Antibody Fv design against a Brockvirinae DUF5405 protein

The target was a DUF5405 domain-containing protein from Brockvirinae: MLNMKVLDYRITSDADNVTVKRVVRNDKGEITYDKKGNENVALVGYQTNLTKALHMIQRHWVLGGNGKEITTIREYQEAIEEITEIAKRELDLDEAFK

The starting antibody Fv, numbered sequentially along each chain, was: VH: QVQLQESGPGLVKPSETLSLTCTVSGFSINYDPRHWVRQAPGKGLEWLGVILFDGNPRYNTPFTSRLTISVDTSKNQFSLKLSSVTAADTAVYYCARDEDGALDHWGQGTLVTVSS VL: EIVLTQSPDFQSVTPKEKVTITCRASQSVGSLLHWYQQKPDQSPKLLIKHASTLQSGIPSRFSGSGSGTDFTLTINSLEAEDAATYYCQQSYSTSLTFGQGTKLEIK

Here is the predicted structure of the unmutated complex.
């Protein structure tokens, strides 16, 4: 059973799916929680395995999850490299992004 | 500015397929989830389904056998098809954008009447 | 399926009075509960997201509170323009649901 975190993304699994969600932040940029102390999360999508879930996070983050407007190919490449390195470090998964 | 606009036929015959298109502007169609919601005359809001940033849909359970939601990335549009309609499918149909679970922008709605 | 039950179904209210509408979820939805206003022949308008965050352009007389299963929308001094139907909606589940609605009328 997967239970992993990359930045604001949360990766879980069940028998059928790997689910990607992201934390919900208030207008002050703070993570919101329920009364039991669980993070409030919003669905990003489902994938069949961890490798595809990591690529989903990469795409989602670059499209707007990082809060940056990307206007050049170089900026796009830098954003891809950034999320890839963060994921490798936080998940210790050098091979997952080959 | 974020805008959503529903379009499609306002009259559909029973047993045929209801087909609607939502045209979006002012946001990337490939990022925020996009929803279809309907409201029968004098009734409450009923969620139909969503299409996620990667083009995968999720449907409300009663509609899984009849409903298809799809995206046309080249036209910045997403669509609804509801097959085998009856008078019970007469409603105002809305498309909406999801921001963190809340539907923060809605189209104006389009009435679809199912009648012989 | 997460069922949202609003109370009351209808309320006739004198202007300038305080109005309270409740929404009870069949299971915990955390803070992922949102409130909408719908006037006749109009699309719904988001008032409050995540239980208590007032949306830009919405008058400060509107407020929301609650977490888990019990949520409240409050209109602290009702104005005539607030006559509308109000809906709660949860996004905790991947299948979104709405409450049945609460219609407010002006006396």
């Amino acid at each position: 059973m997967l239970n992993m975190k990359v930045l604001d993304y949360r990766i879980t699994s069940d028998a059928d799916n790997v689910t990607v969600k992201r934390v919900v932040r208030n207008d002050k940029g703070e993570i919101t929680y329920d009364k039991k102390g669980n993070e409030n999360v919003a669905l990003v999508g489902y994938q069949t395995n961890l490798t595809k879930a990591l690529h989903m996070i990469q795409r989602h983050w670059v499209l707007g999850g990082n809060g940056k407007e990307i206007t050049t190919i170089r900026e796009y490449q830098e954003a891809i490299e950034e999320i890839t390195e963060i994921a490798k470090r936080e998940l210790d998964l050098d091979e997952a992004f080959k | 500015q974020v805008q959503l606009q529903e379009s499609g036929p306002g009259l559909v015959k029973p047993s045929e397929t209801l087909s609607l298109t939502c045209t979006v502007s002012g946001f990337s169609i490939n990022y925020d989830p996009r929803h279809w919601v309907r409201q029968a005359p004098g009734k409450g809001l009923e969620w139909l389904g969503v299409i996620l940033f990667d083009g995968n849909p999720r449907y409300n359970t009663p509609f899984t056998s009849r409903l298809t939601i799809s995206v046309d990335t080249s036209k910045n549009q997403f669509s609804l098809k509801l097959s085998s309609v009856t008078a019970a499918d007469t409603a105002v149909y809305y498309c909406a954008r999801d921001e963190d679970g809340a539907l923060d922008h809605w189209g104006q709605g389009t009435l679809v009447t199912v009648s012989s | 399926e997460i069922v949202l039950t609003q109370s009351p179904d209808f309320q006739s209210v004198t202007p300038k009075e305080k109005v309270t509408i409740t929404c009870r979820a069949s299971q915990s939805v955390g803070s992922l509960l949102h409130w909408y206003q719908q006037k006749p022949d109009q699309s719904p308008k988001l008032l409050i997201k995540h239980a208590s965050t007032l949306q830009s352009g919405i008058p400060s007389r509107f407020s929301g509170s609650g977490s888990g299963t019990d949520f409240t929308l409050t209109i602290n001094s009702l104005e005539a323009e607030d006559a509308a139907t109000y809906y709660c909606q949860q996004s905790y589940s991947t299948s979104l649901t709405f409450g049945q609605g609460t219609k407010l009328e002006i006396k």

All structures and binding effects described here were computed, and none was measured.

The first variant put serine in place of heavy Leu52 and glutamate in place of heavy Phe53, both in CDR-H2, and tryptophan in place of light Leu32 in CDR-L1. Leu52 had rested on target Leu43, Phe53 on target Val44, Met56, Arg59, His60 and Leu63, and Leu32 had grazed target Asn40 and Val41. The substitutions were predicted to weaken binding. No reliable complex emerged, so the cause was uncertain, though a charge may have suited Phe53's largely nonpolar site poorly.

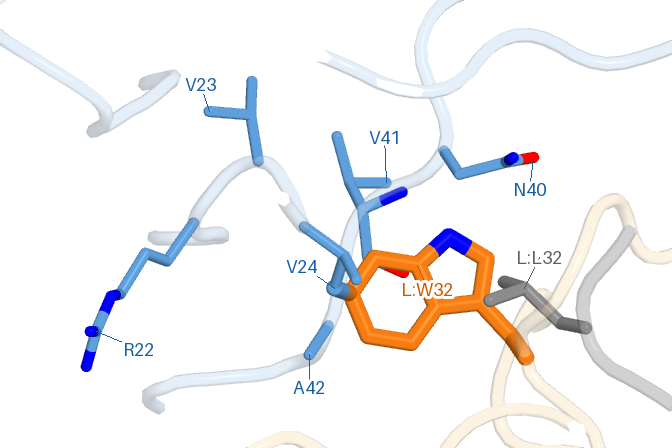
Tryptophan in place of light Leu32 near target Asn40 and Val41, with the old side chain gray, the new one orange and the target blue. Throughout, dashed lines are the polar contacts of just the one model drawn; some don't hold up in repeat predictions, and the text doesn't count them.

The second variant had tryptophan in place of heavy Phe53, at that same mostly helical patch, and tyrosine in place of heavy Arg58, a CDR-H2 residue lying against target Tyr46. It was expected to be a weaker binder than the start. It could not be placed confidently, leaving crowding by tryptophan only a guess.

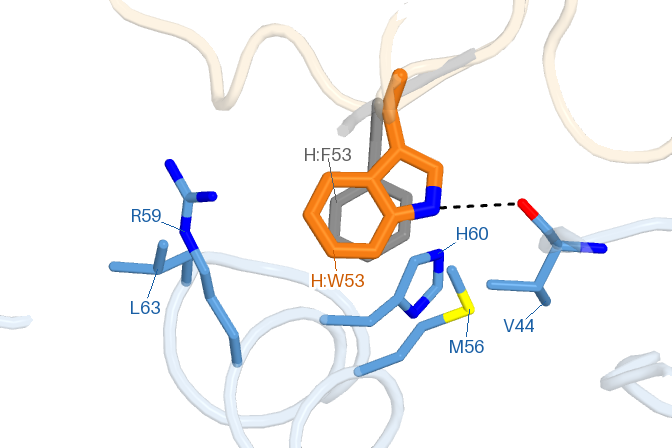
Tryptophan in place of heavy Phe53 near target Met56, Arg59, His60 and Leu63.

Next came isoleucine in place of heavy Tyr31, which reached from CDR-H1 to target His60, Leu63, Gly64 and Gly65, and alanine in place of heavy Leu52, over target Leu43. This pair was predicted to strengthen binding, and the variant became the current lead. Ile31 kept all but the Gly65 contact, while Ala52 only skimmed the target. Heavy Pro33 met target Leu43 as light Thr94 left it, and heavy Asp54 gained a hydrogen bond to target Gln47. Smaller side chains may have let the loops settle differently.

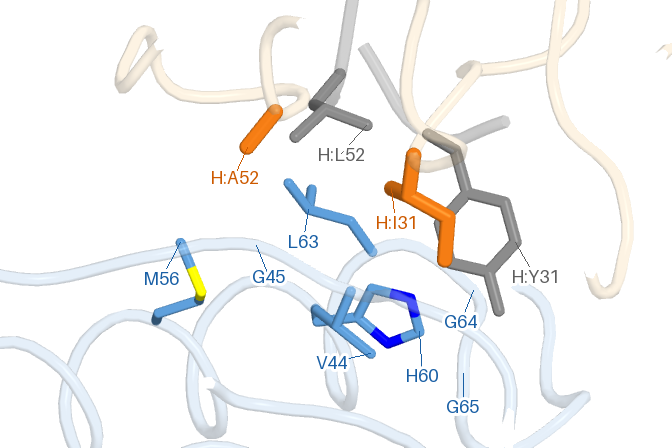
Isoleucine in place of heavy Tyr31 and alanine in place of heavy Leu52 near target Val44, His60 and Leu63.

Within CDR-H2, glutamate went in place of heavy Asp54, which bonded to target Gln47 and Arg59, and threonine in place of heavy Pro57, which had no lasting contact. Predicted binding was about the same, and neither was kept. Glu54 retained the Arg59 salt bridge but lost Gln47, perhaps offset by a new backbone hydrogen bond between heavy Phe53 and target Val44.

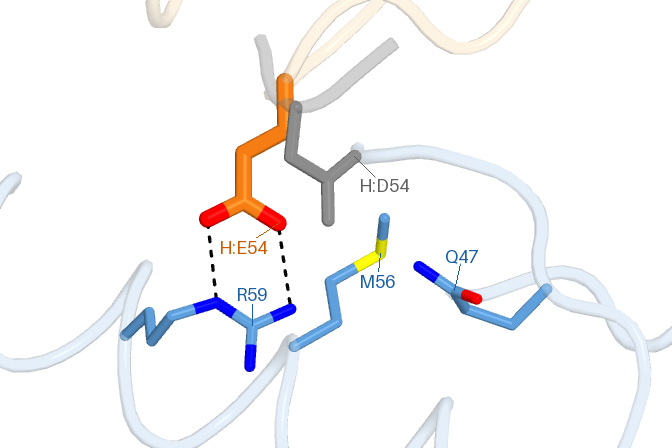
Glutamate in place of heavy Asp54 near target Gln47 and Arg59.

The fifth variant put serine in place of heavy Asn56 and histidine in place of heavy Arg58, both CDR-H2 contacts of target Tyr46. It also put glycine in place of light Ser31 in CDR-L1, which brushed target Tyr33, Asp34 and Asn40. Expected to be a stronger binder, it became the current lead. Ser56 hydrogen-bonded to target Gln47, His58 stayed on Tyr46, and the Gly31 backbone bonded to Asp34. Light Leu32, His50 and Tyr92 also gained contacts, suggesting a better-seated light chain.

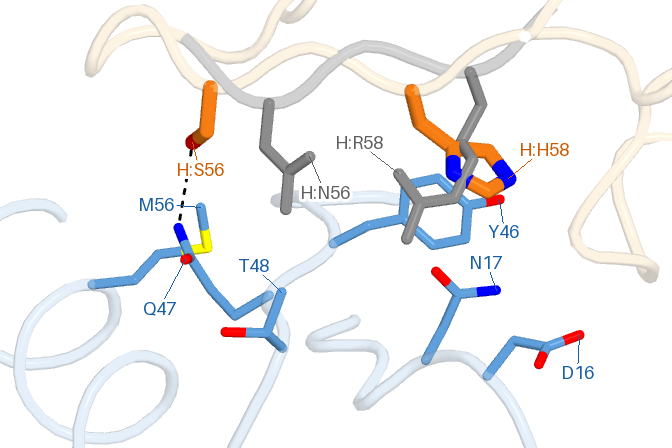
Serine in place of heavy Asn56 and histidine in place of heavy Arg58 near target Tyr46 and Gln47.

Leucine was then tried in place of heavy Ile31, aspartate in place of heavy His58, and isoleucine in place of light Gly30 in CDR-L1. Ile31 had touched target His60 and Gly64, His58 target Tyr46, and Gly30, faintly, target Asp34. The prediction was weaker binding. Both heavy positions kept their partners and Ile30 reached target Asn38, while light Leu32 left target Val41. These contacts did not clearly explain the decline.

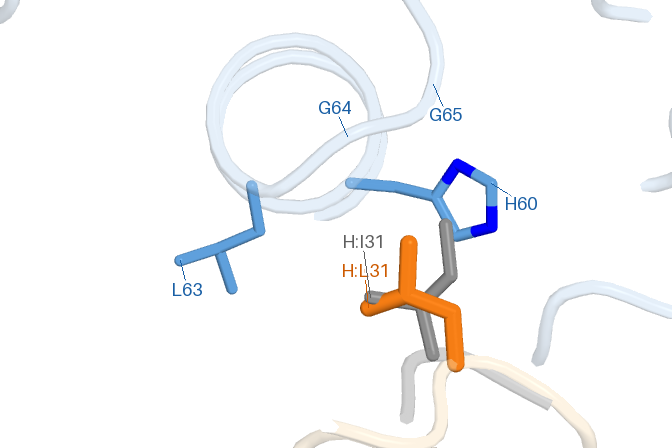
Leucine in place of heavy Ile31 near target His60, Leu63 and Gly64.

Another variant combined glutamate in place of heavy Asp54, a partner of target Gln47, with asparagine in place of light Leu32, which lay against target Asn40 and Val41. Together they were predicted to weaken binding. Glu54 paired with target Arg59, but the Gln47 hydrogen bonds disappeared, heavy Ile31 lost its packing, and Asn32 hardly reached the target. The loss of leucine's nonpolar surface may have contributed.

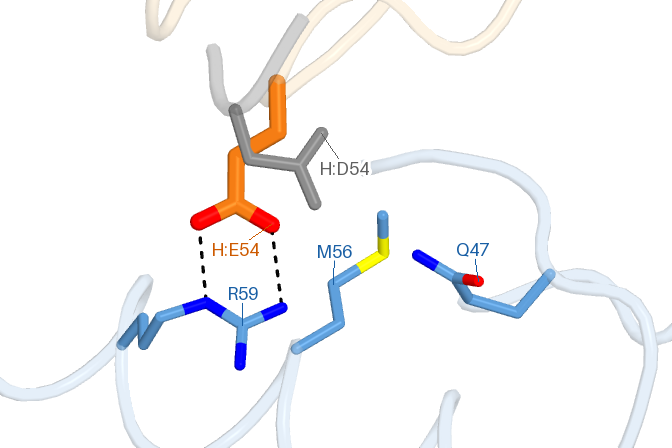
Glutamate in place of heavy Asp54 near target Gln47, Met56 and Arg59.

The eighth variant changed only the heavy chain: leucine in place of Ile31, by target His60 and Gly64; glutamate in place of Asp54, by target Gln47; and arginine in place of Glu99, a CDR-H3 residue without a stable partner. It was expected to bind about as well as the current lead and was not kept. Leu31 sat loosely, Arg99 remained unengaged, and Glu54 again traded Gln47 for target Arg59. New contacts from heavy Ala52 and Phe53 along the target's Leu43 to Tyr46 strand may have compensated.

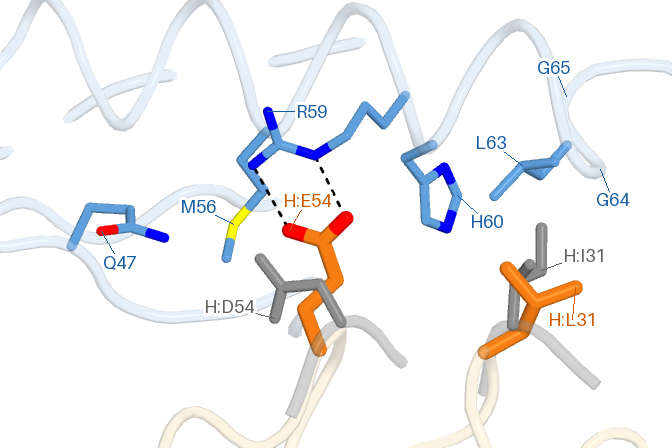
Leucine in place of heavy Ile31 and glutamate in place of heavy Asp54 near target Gln47, Arg59 and His60.

Phenylalanine then went in place of both light Leu32, against target Asn40 and Val41, and light Tyr92 in CDR-L3, whose backbone bonded to target Lys21. This was predicted to weaken binding greatly. No dependable pose was found. Position 32 may lack room for an aromatic ring, which would fit the earlier tryptophan variant, though neither ring was tested alone.

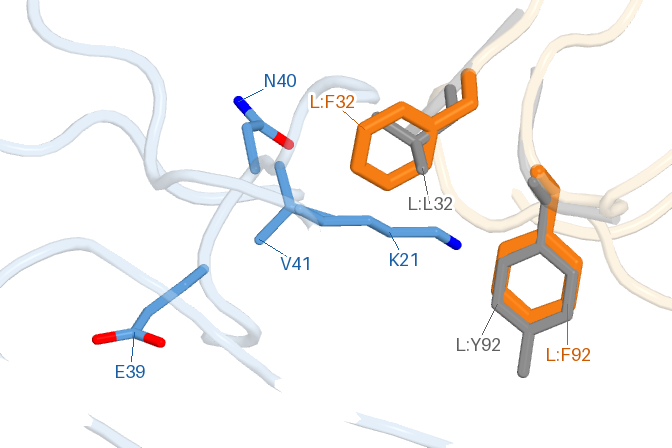
Phenylalanine in place of light Leu32 and Tyr92 near target Lys21, Asn40 and Val41.

In CDR-L3, aspartate went in place of light Ser91, which grazed target Lys21, and asparagine in place of light Thr94, which held target Tyr46 through packing and a backbone hydrogen bond. The variant was expected to be a stronger binder and became the current lead. Asn94 stayed against Tyr46 and gained a hydrogen bond to target Asp14. Asp91 made little contact, but its charge may have complemented Lys21, so either substitution could have helped.

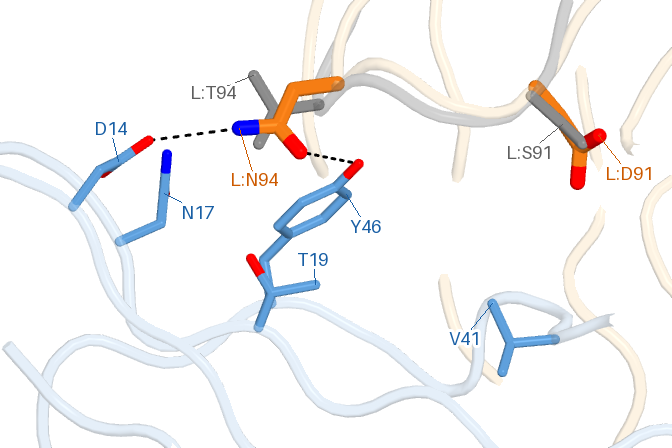
Asparagine in place of light Thr94 and aspartate in place of light Ser91 near target Asp14, Val41 and Tyr46.

The next variant had serine in place of light Gly31 and aspartate in place of light Tyr92, whose backbones bonded to target Asp34 and Lys21 respectively. Binding was predicted to weaken. Ser31 still bonded to Asp34, but the Lys21 bond shifted to light Asp91, and light Leu32, His50 and Ser67 lost contacts. Adjacent aspartates may have unsettled the loop.

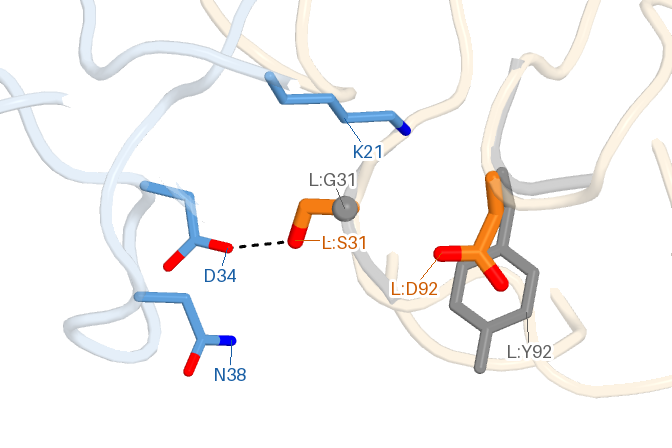
Serine in place of light Gly31 and aspartate in place of light Tyr92 near target Lys21 and Asp34, with the old binder overlaid on the new pose.

Serine in place of heavy Ile31 came with glutamate in place of light Tyr92 and leucine in place of light Asn94. On the target, Ile31 had covered His60, Leu63 and Gly64, Tyr92 had bonded to Lys21, and Asn94 had engaged Asp14 and Tyr46. A weaker binder was expected. Glu92 kept the backbone bond, but Ser31 scarcely reached His60, and Leu94 lay on target Thr19 and Tyr46 without bonding to Asp14. Either loss could have mattered.

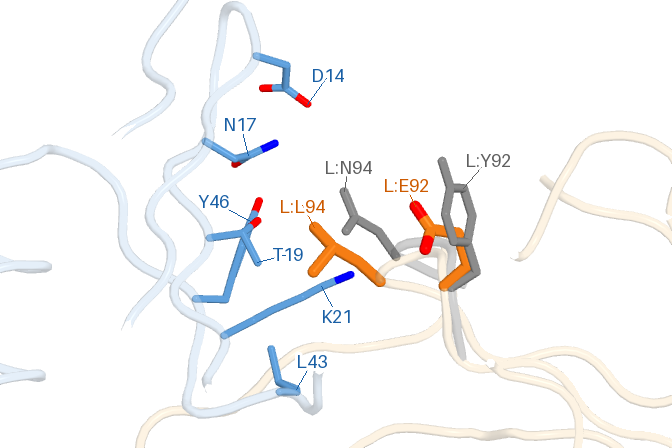
Leucine in place of light Asn94 and glutamate in place of light Tyr92 near target Asp14, Lys21 and Tyr46.

Isoleucine was tried in place of heavy Pro33, the CDR-H1 contact of target Leu43, with asparagine in place of light Ser93, which brushed target Tyr46 from CDR-L3. The pair was predicted to weaken binding sharply. The modelled complex was too uncertain to interpret, although proline's rigid ring may have been shaping its loop.

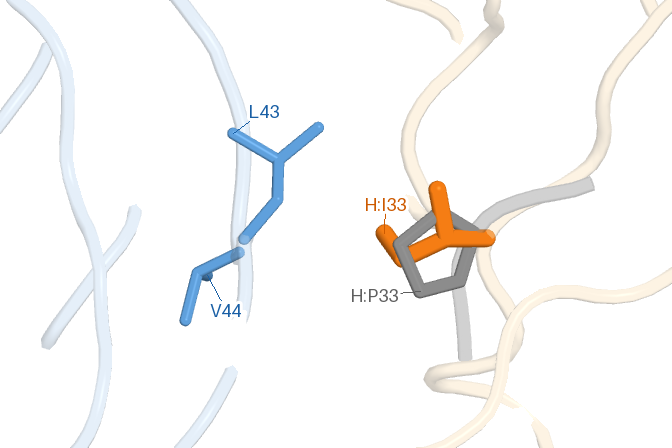
Isoleucine in place of heavy Pro33 near target Leu43 and Val44.

A heavy-chain variant put glutamate in place of Phe53, on the target's helical patch; isoleucine in place of Asp54, at target Gln47; and glutamate in place of Asp100 in CDR-H3, which salt-bridged target Arg22 and touched Val24. It was expected to be a much weaker binder. Glu53 paired with target Arg59 and Ile54 met target Met56, but the aromatic packing, Gln47 bonds and Arg22 bridge were gone. The new contacts apparently could not replace them.

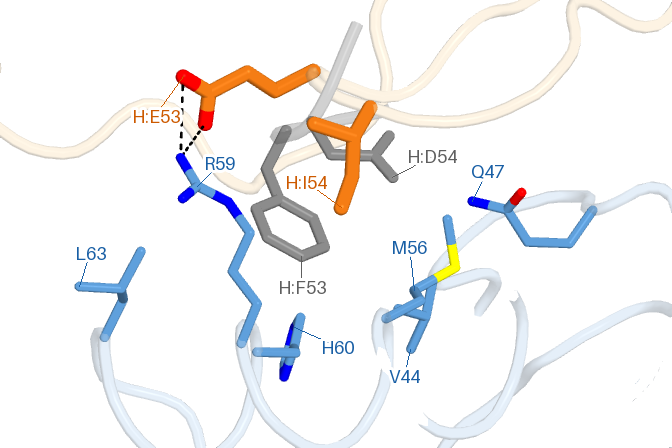
Glutamate in place of heavy Phe53 and isoleucine in place of heavy Asp54 near target Gln47, Met56 and Arg59.

Asparagine in place of light Gly31 and glutamate in place of light Tyr92 revisited the backbone contacts with target Asp34 and Lys21. Predicted binding was essentially unchanged, and the current lead stood. Asn31 bonded to target Asp34, Glu39 and Asn40, and Glu92 kept the Lys21 bond. This may have balanced losses at light Leu32, His50 and Ser67, the same ones seen with serine and aspartate here.

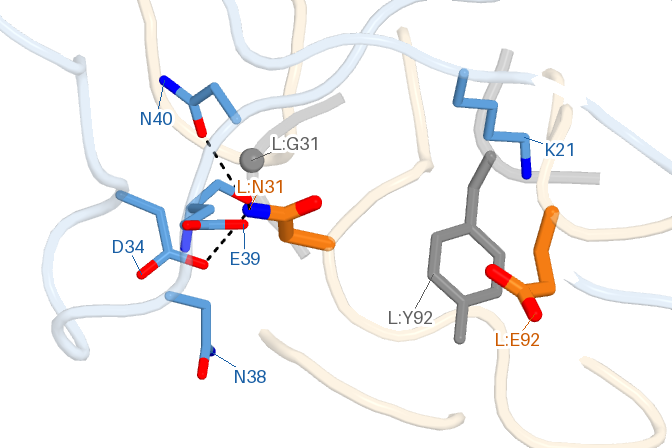
Asparagine in place of light Gly31 and glutamate in place of light Tyr92 near target Lys21, Asp34 and Asn40.

The best design was the tenth variant, carrying heavy Ile31, Ala52, Ser56 and His58 with light Gly31, Asp91 and Asn94. It had a confidently modelled interface and was expected to be a far stronger binder than the start: VH: QVQLQESGPGLVKPSETLSLTCTVSGFSINIDPRHWVRQAPGKGLEWLGVIAFDGSPHYNTPFTSRLTISVDTSKNQFSLKLSSVTAADTAVYYCARDEDGALDHWGQGTLVTVSS VL: EIVLTQSPDFQSVTPKEKVTITCRASQSVGGLLHWYQQKPDQSPKLLIKHASTLQSGIPSRFSGSGSGTDFTLTINSLEAEDAATYYCQQDYSNSLTFGQGTKLEIK

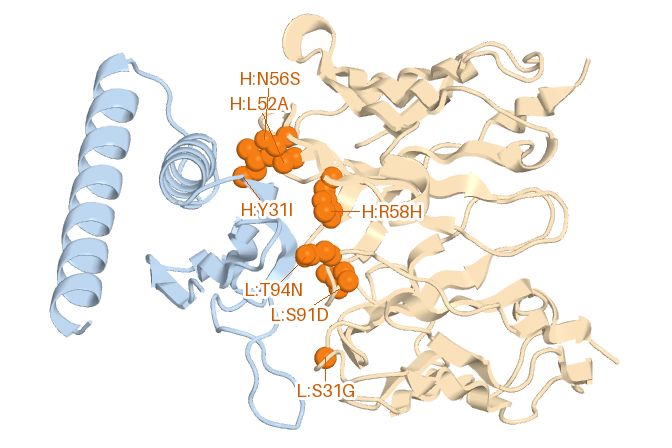
The final complex, with the target pale blue, the binder pale orange and side chains that differ from the start as orange spheres.

Overall, the predictions favored nonpolar packing around target His60 and Leu63, from phenylalanine at heavy 53 and isoleucine at heavy 31. Along the target's Leu43 to Gln47 strand, they favored heavy Pro33 on Leu43, a small alanine at heavy 52, heavy His58 on Tyr46, and short hydrogen-bonding side chains at heavy 54 and 56 for Gln47. The favored interface also paired heavy Asp100 with target Arg22, light Asn94 with target Asp14, and light Leu32 with target Asn40. Light 31 and 92 bonded through their backbones and tolerated some change. Because substitutions always came in groups, individual effects remained inferences, but the predictions argued against replacing heavy Phe53 or Pro33, putting aromatic or polar residues at light 32, and trading established packing for a new salt bridge.